# Mutating a minibinder against the LWR-salt protein

The target is the LWR-salt protein from Haloferacales.

Target sequence: MDSGYIFRVEFRLSPAIGSVEPHRFKTVYRHPLVAPPKDGWLFFRDWLWHGELTDRAQFRPIVSDALGVTVTNVQFSEVVISQPELECLDVAIENNLNKFGPDTSTAVRHAHLGSSIRVVDKA

Starting binder sequence: SEDEDEEYLSYKITIPKDVDLDSVALDYVNYLYKMSKGFKDKKLIRRIIRSFIRVFKEKGFDKKYIDVLENILKKQ

Every structure and every effect on binding described here comes from computation, not from measurement.

## The helices

Q: What happens when Y28R puts arginine into the binder's first helix?

A: The mutant ranks worse than the starting design. Y28 lies against target P15 and I17 and hydrogen-bonds to the I17 backbone. Arginine keeps that bond and the P15 contact but loses the packing against I17, suggesting that a ring covers this nonpolar patch better than a charged, flexible chain.

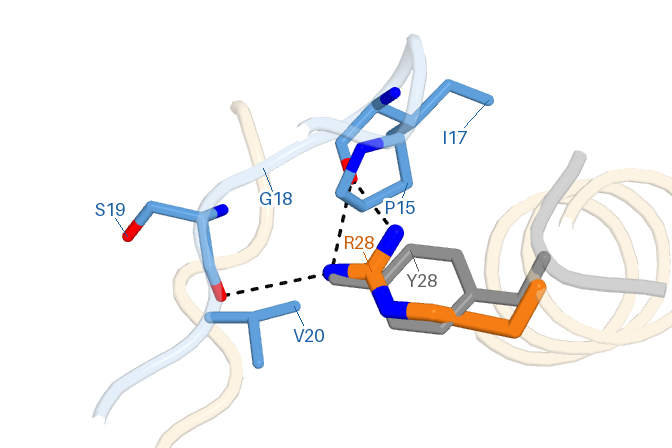
Y28R beside target P15, I17, G18, S19 and V20, with the old side chain gray, the new one orange and target residues blue. Here and below, any dashes link polar atoms that lie close in one sampled model; a bond that most other predictions lack is treated as absent in the text.

Q: How does Y28I+Y31S, in the same helix, fare?

A: It is a poorer predicted binder. Both tyrosines combine packing with hydrogen bonds to the target backbone, Y31 along target L13, S14 and P15. The mutant cannot be placed reliably, so its contacts are unknown, and neither mutation can be blamed alone.

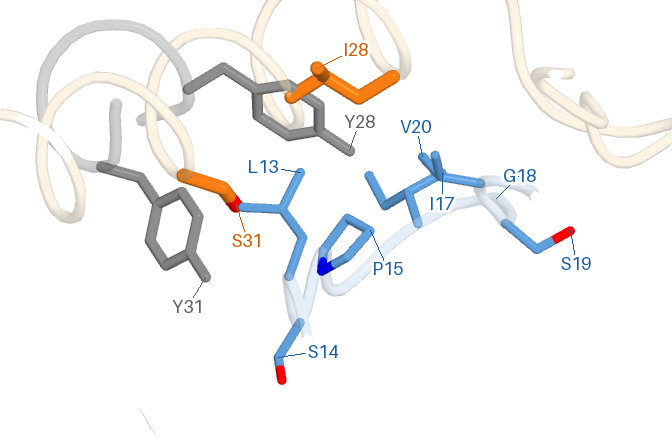
Y28I+Y31S near target L13, S14, P15 and I17.

Q: What about F52M, in the second helix?

A: The ranking hardly moves, and the starting design remains the parent sequence, the best so far. F52 rests against target L13 and V20, whereas methionine only grazes L13. The ring's packing therefore seems dispensable.

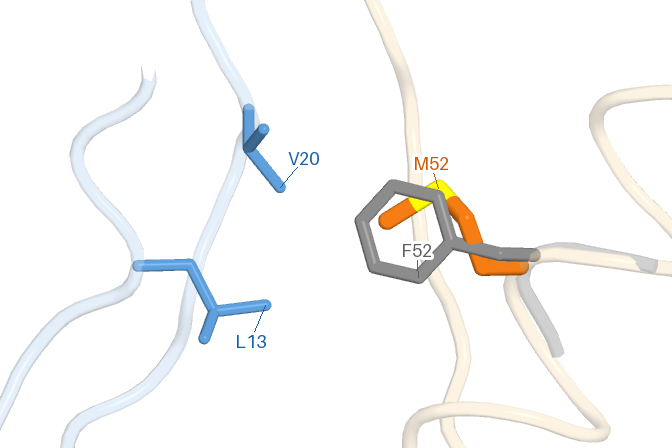
F52M with target L13 and V20.

Q: What does V24L do in the first helix?

A: Predicted binding stays about the same, so valine remains. The longer leucine turns a glancing contact with target I17 into real packing, and binder D27 and Y28 gain contacts nearby. Y28 also loses its hydrogen bond to the target I17 backbone, so gains and losses may cancel.

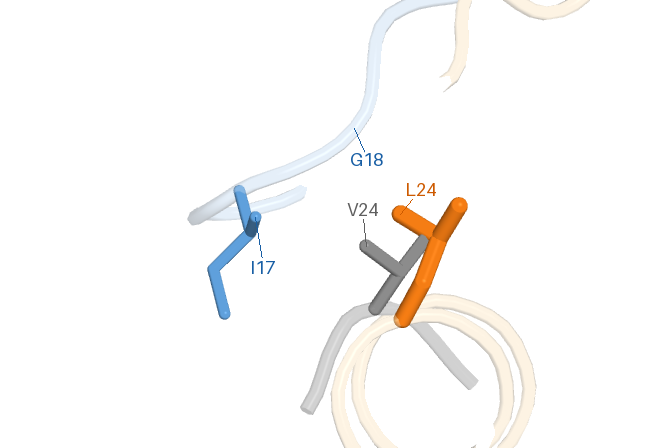
V24L with target I17 and G18.

## The strand and the loops

Q: What follows from F39T, in the loop between the helices?

A: It is predicted to stabilize the complex, and the mutant becomes the parent sequence. Phenylalanine presses against target F11, T27 and V69, while threonine only brushes T27 and L67. Binder M35 also loses contact with target L13. Lost contacts do not explain a gain; perhaps the ring is too bulky for the loop to settle comfortably.

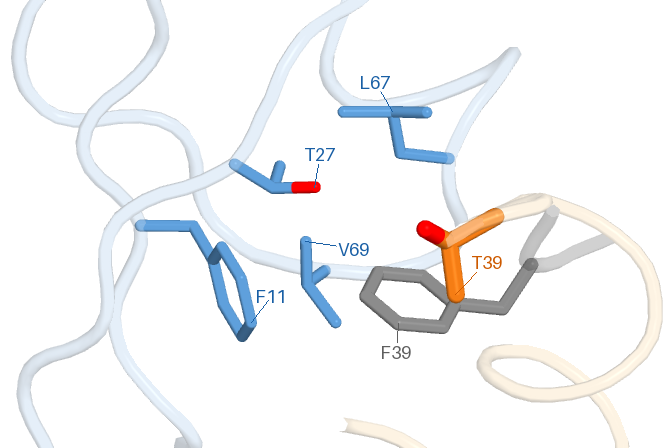
F39T among target F11, T27, L67 and V69.

Q: Does K12R, on the binder's strand, make a difference?

A: It ranks about the same, and lysine stays. Either residue forms a backbone-to-backbone hydrogen bond with target E21. That bond uses no side-chain atoms, and the positive charge is conserved.

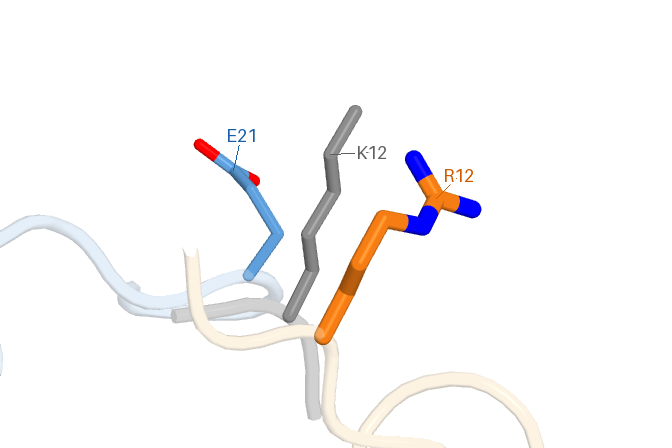
K12R with target E21.

Q: And P16A, in the loop just after the strand?

A: This mutant ranks far worse. Proline sits against target I17 and G18, but alanine makes no lasting contact. Because proline also restricts its own backbone, the mutation may cost both a packing surface and the loop's shape.

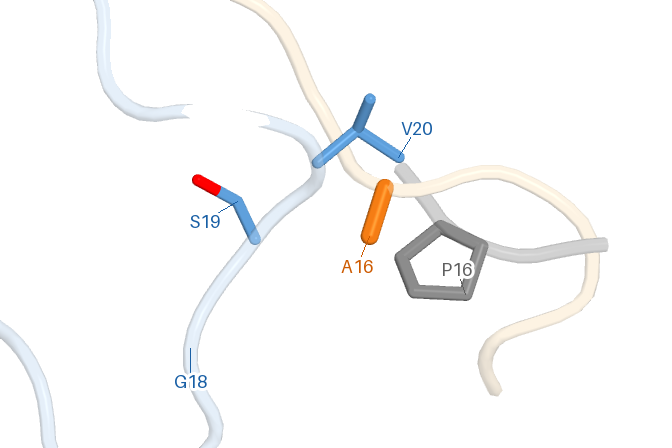
P16A near target G18, S19 and V20, with the old binder laid onto the new pose.

Q: What comes of L9I+Y11L, in the loop before the strand?

A: The pair gives a far better predicted binder and is carried forward. Binder L9 touches target F25, and I9 reaches P22 as well. Binder Y11 spreads across target L13, V20, P22 and F25, whereas L11 meets only V20. A smaller residue may fit more easily beside the strand, but the credit cannot be divided between the mutations.

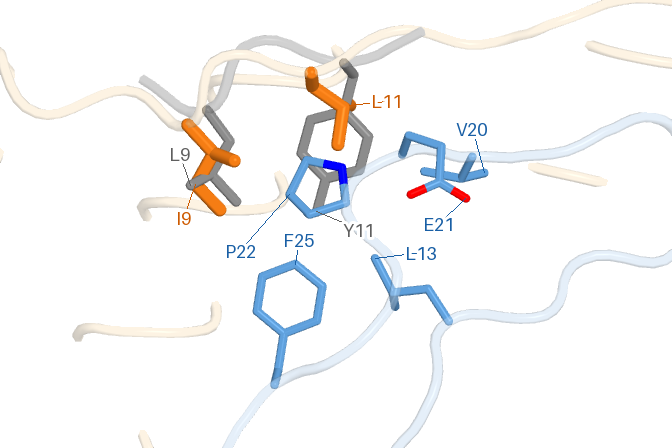
L9I+Y11L with target L13, V20, E21, P22 and F25.

Q: How does this new parent sequence take T39F, between the helices?

A: The mutation is predicted to destabilize the complex. In this background, T39 hydrogen-bonds to the backbone of target L67. Phenylalanine trades that bonding for packing against target F11, T27 and L67, while binder M35 regains target L13 and binder P16 loses target I17. Again, the ring's added contact brings no advantage.

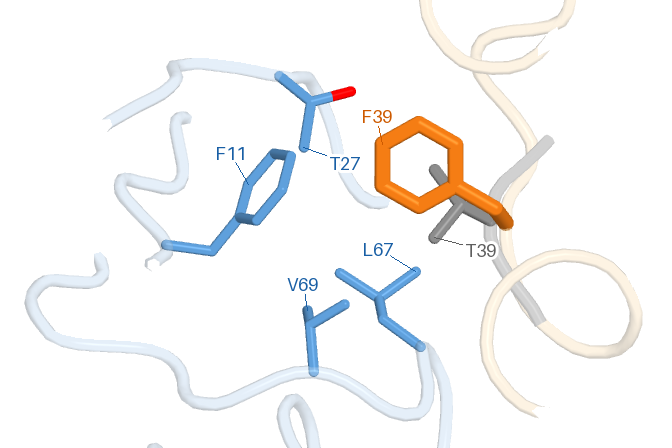
T39F with target F11, T27, L67 and V69.

Q: What is the effect of T14Y, on the strand?

A: The prediction is essentially unchanged, and threonine is retained. Both residues pair with target S19 through the backbone. Tyrosine also leans on target E21, apparently to little effect.

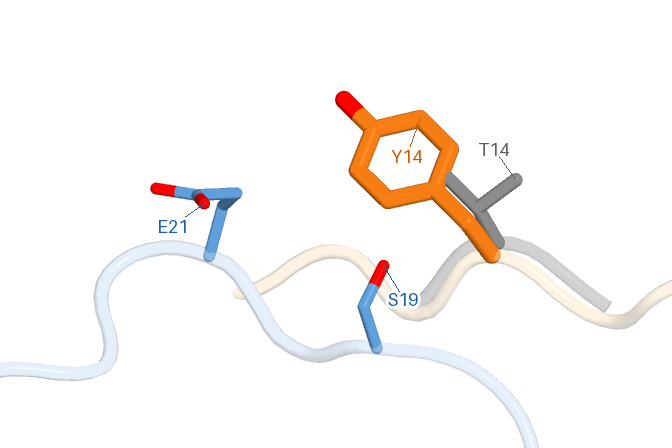
T14Y beside target S19 and E21.

## The N-terminal loop

Q: What if I9D places a charge in the loop before the strand?

A: The mutant ranks better and takes over as the parent sequence. Isoleucine contacts target P22 and F25, while aspartate has no steady partner. Its neighbors gain, however: binder Y8 now meets target F25, L11 meets target P22, and K12 lies along target E21. Binder Y31 loses a hydrogen bond to the target R12 backbone, and binder L44 leaves target F25. Plausibly, aspartate prefers water and lets the loop rearrange favorably.

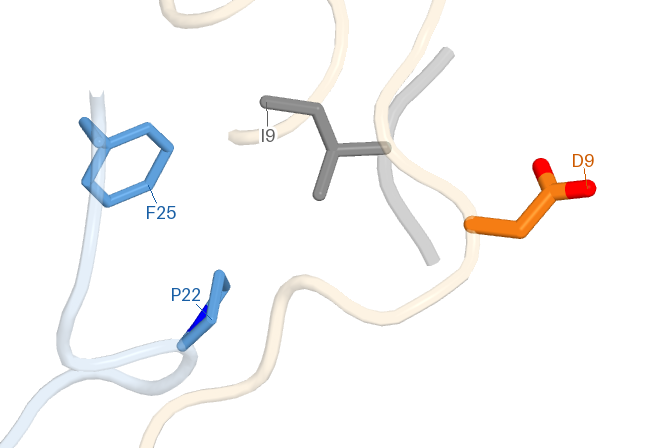
I9D with target P22 and F25.

Q: How does E2D+D9I, in the same loop, compare?

A: It is a poorer predicted binder. Position 2 has no steady target contact with either acid. I9 returns to target P22 and F25 and binder Y31 recovers its bond, but the contacts just gained by Y8, L11 and K12 disappear. Since this reverses I9D, which was tested alone, position 9 is the likely cause.

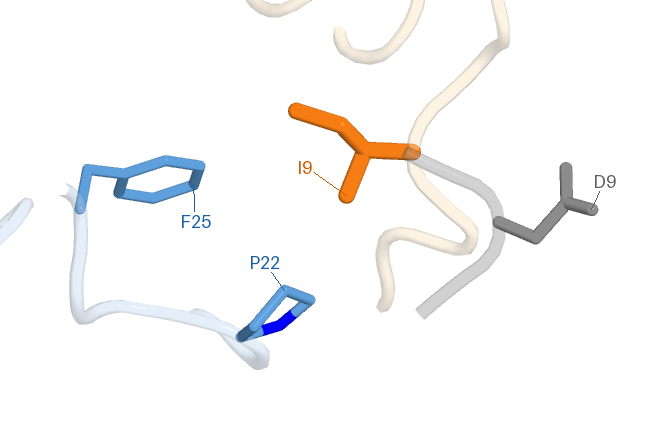
D9I with target P22 and F25.

## The loop between the helices

Q: With D9 in place, what does T39F do?

A: It is predicted to destabilize the complex strongly. The hydrogen bond to the target L67 backbone gives way to ring contacts with target F11, L67 and V69. Binder L11 also loses target P22, hinting that the effect spreads beyond this loop.

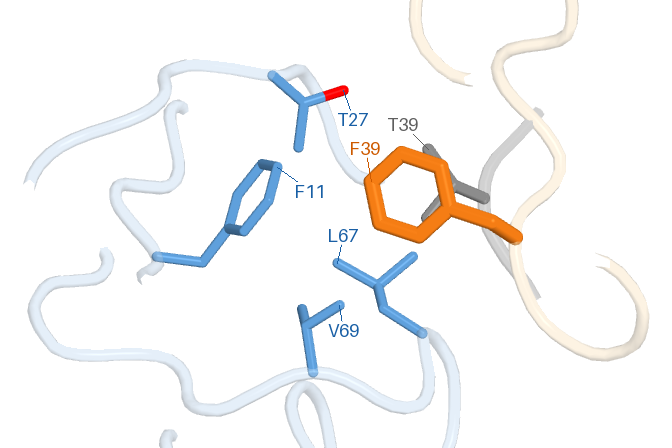
T39F amid target F11, T27, L67 and V69.

Q: What about T39M at the same position?

A: It ranks level with the parent sequence, which keeps threonine. Methionine nestles against target F11 and V69 without the L67 bond. Binder L11 loses target P22, and binder D41 loses its hydrogen bond to target T27. A flexible hydrophobic chain is thus tolerated, and losing the L67 bond and the P22 contact need not be costly.

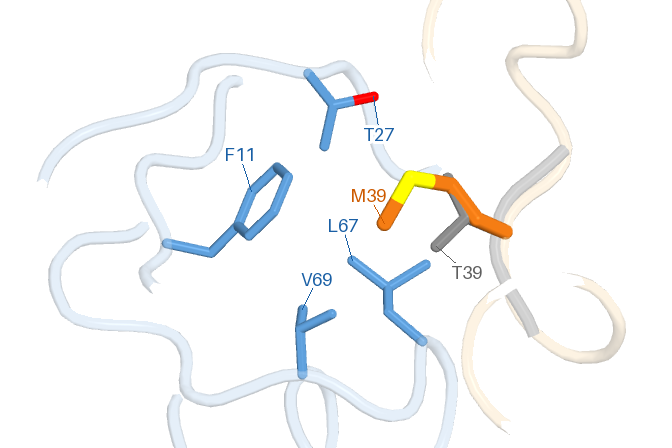
T39M with target F11, T27, L67 and V69.

Q: One residue along, how does K40Q fare?

A: The mutant ranks worse. Lysine has no lasting target contact, whereas glutamine reaches target Y29 and R30 and hydrogen-bonds to the R30 backbone. Binder M35 gains target L13, but T39 loses its bond to target L67. The new contacts may pull the loop out of a more favorable position.

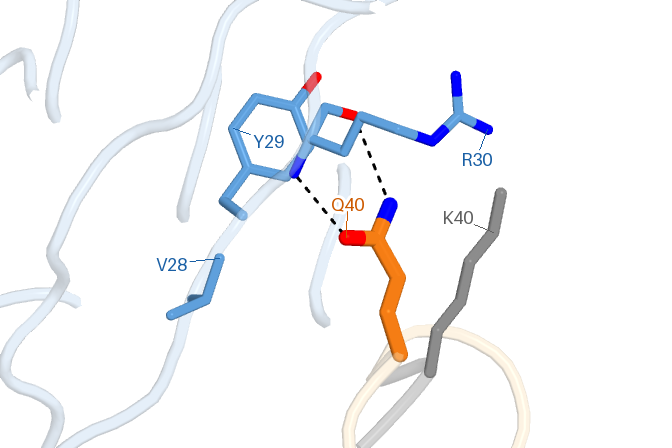
K40Q near target V28, Y29 and R30.

Q: Where does T39W, in the same loop, rank?

A: It ranks far worse than the parent sequence. Tryptophan keeps a hydrogen bond to the target L67 backbone and adds packing with target F11, L67 and V69, yet binder L11 and V24 lose target P22 and I17, respectively. Given that methionine is tolerated, rigid aromatic bulk is the likeliest problem.

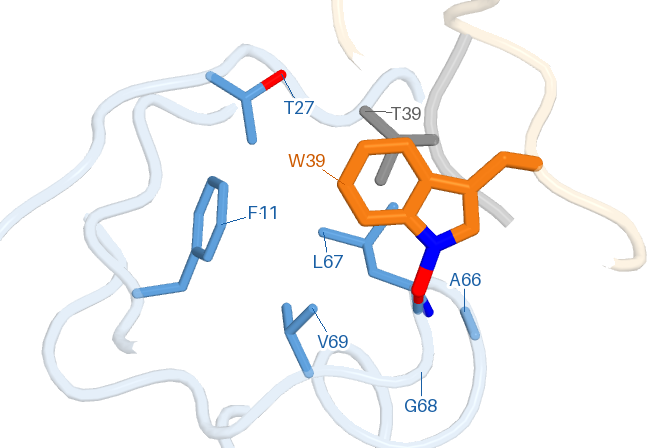
T39W with target F11, T27, A66, L67, G68 and V69.

Q: What does T39F+I49L, pairing the loop with the second helix, produce?

A: The result is a far poorer predicted binder. F39 exchanges threonine's hydrogen bond for contact with target F11, T27, L67 and V69, and binder L11 again loses target P22. Position 49 makes no steady contact before or after. T39F alone ranks far worse on this parent sequence, so it probably accounts for the drop, which I49L does not rescue.

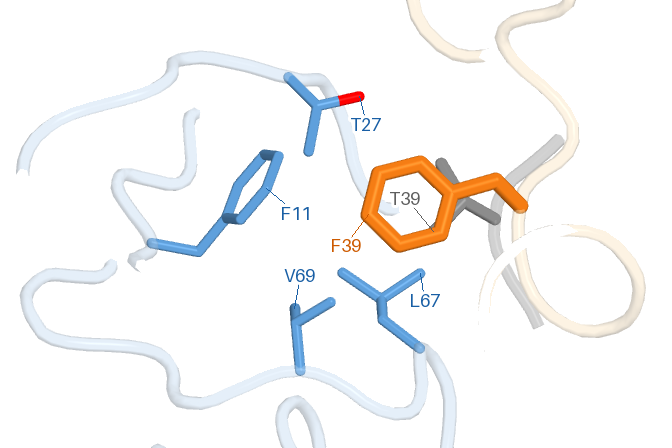
T39F beside target F11, T27, L67 and V69.

## The middle of the strand

Q: What does I13V, which shortens a strand side chain, change?

A: Predicted binding is about the same, and isoleucine stays. Both residues only skim target S19 and V20. Binder I48 gains target L13, while binder L11 loses target P22, Y28 loses target V20, and K12 loses its salt bridge to target E21. These shifts appear to matter little overall.

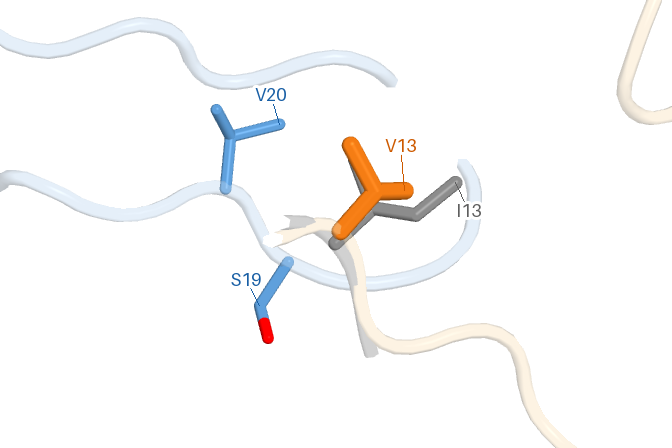
I13V with target S19 and V20.

## What the target wants

The best design carries L9D+Y11L+F39T and ranks far better than the start, with a confidently predicted interface.

Final binder sequence: SEDEDEEYDSLKITIPKDVDLDSVALDYVNYLYKMSKGTKDKKLIRRIIRSFIRVFKEKGFDKKYIDVLENILKKQ

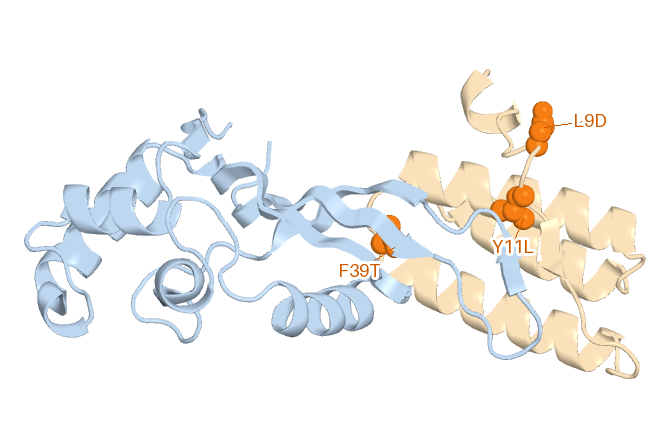
The whole final complex, with the target pale blue, the binder pale orange and side chains that differ from the start as orange spheres.

The predictions favor a binder strand whose positions 12 and 14 pair with target E21 and S19 through the backbone, leaving some freedom in their side chains. They favor proline at binder position 16, against target I17 and G18. In the first helix they favor keeping Y28, and possibly Y31, which was never mutated alone. Along with binder D27, these tyrosines provide packing and hydrogen bonds along the target stretch from L13 to I17. The second helix offers hydrophobic L44, I48 and F52 to target F11, F25, L13 and V20, although methionine also serves at 52.

Before the strand, the preferred arrangement has aspartate rather than isoleucine at binder position 9, with Y8 against target F25 and L11 against target V20 and P22. Between the helices, position 39 does best with small, polar threonine or flexible methionine. The predictions argue against aromatic rings at 39, glutamine at 40, arginine at 28 and alanine at 16. They also caution against judging a side chain by how much of the target it touches, since at positions 9 and 39 a residue that touches less gives the better predicted binder.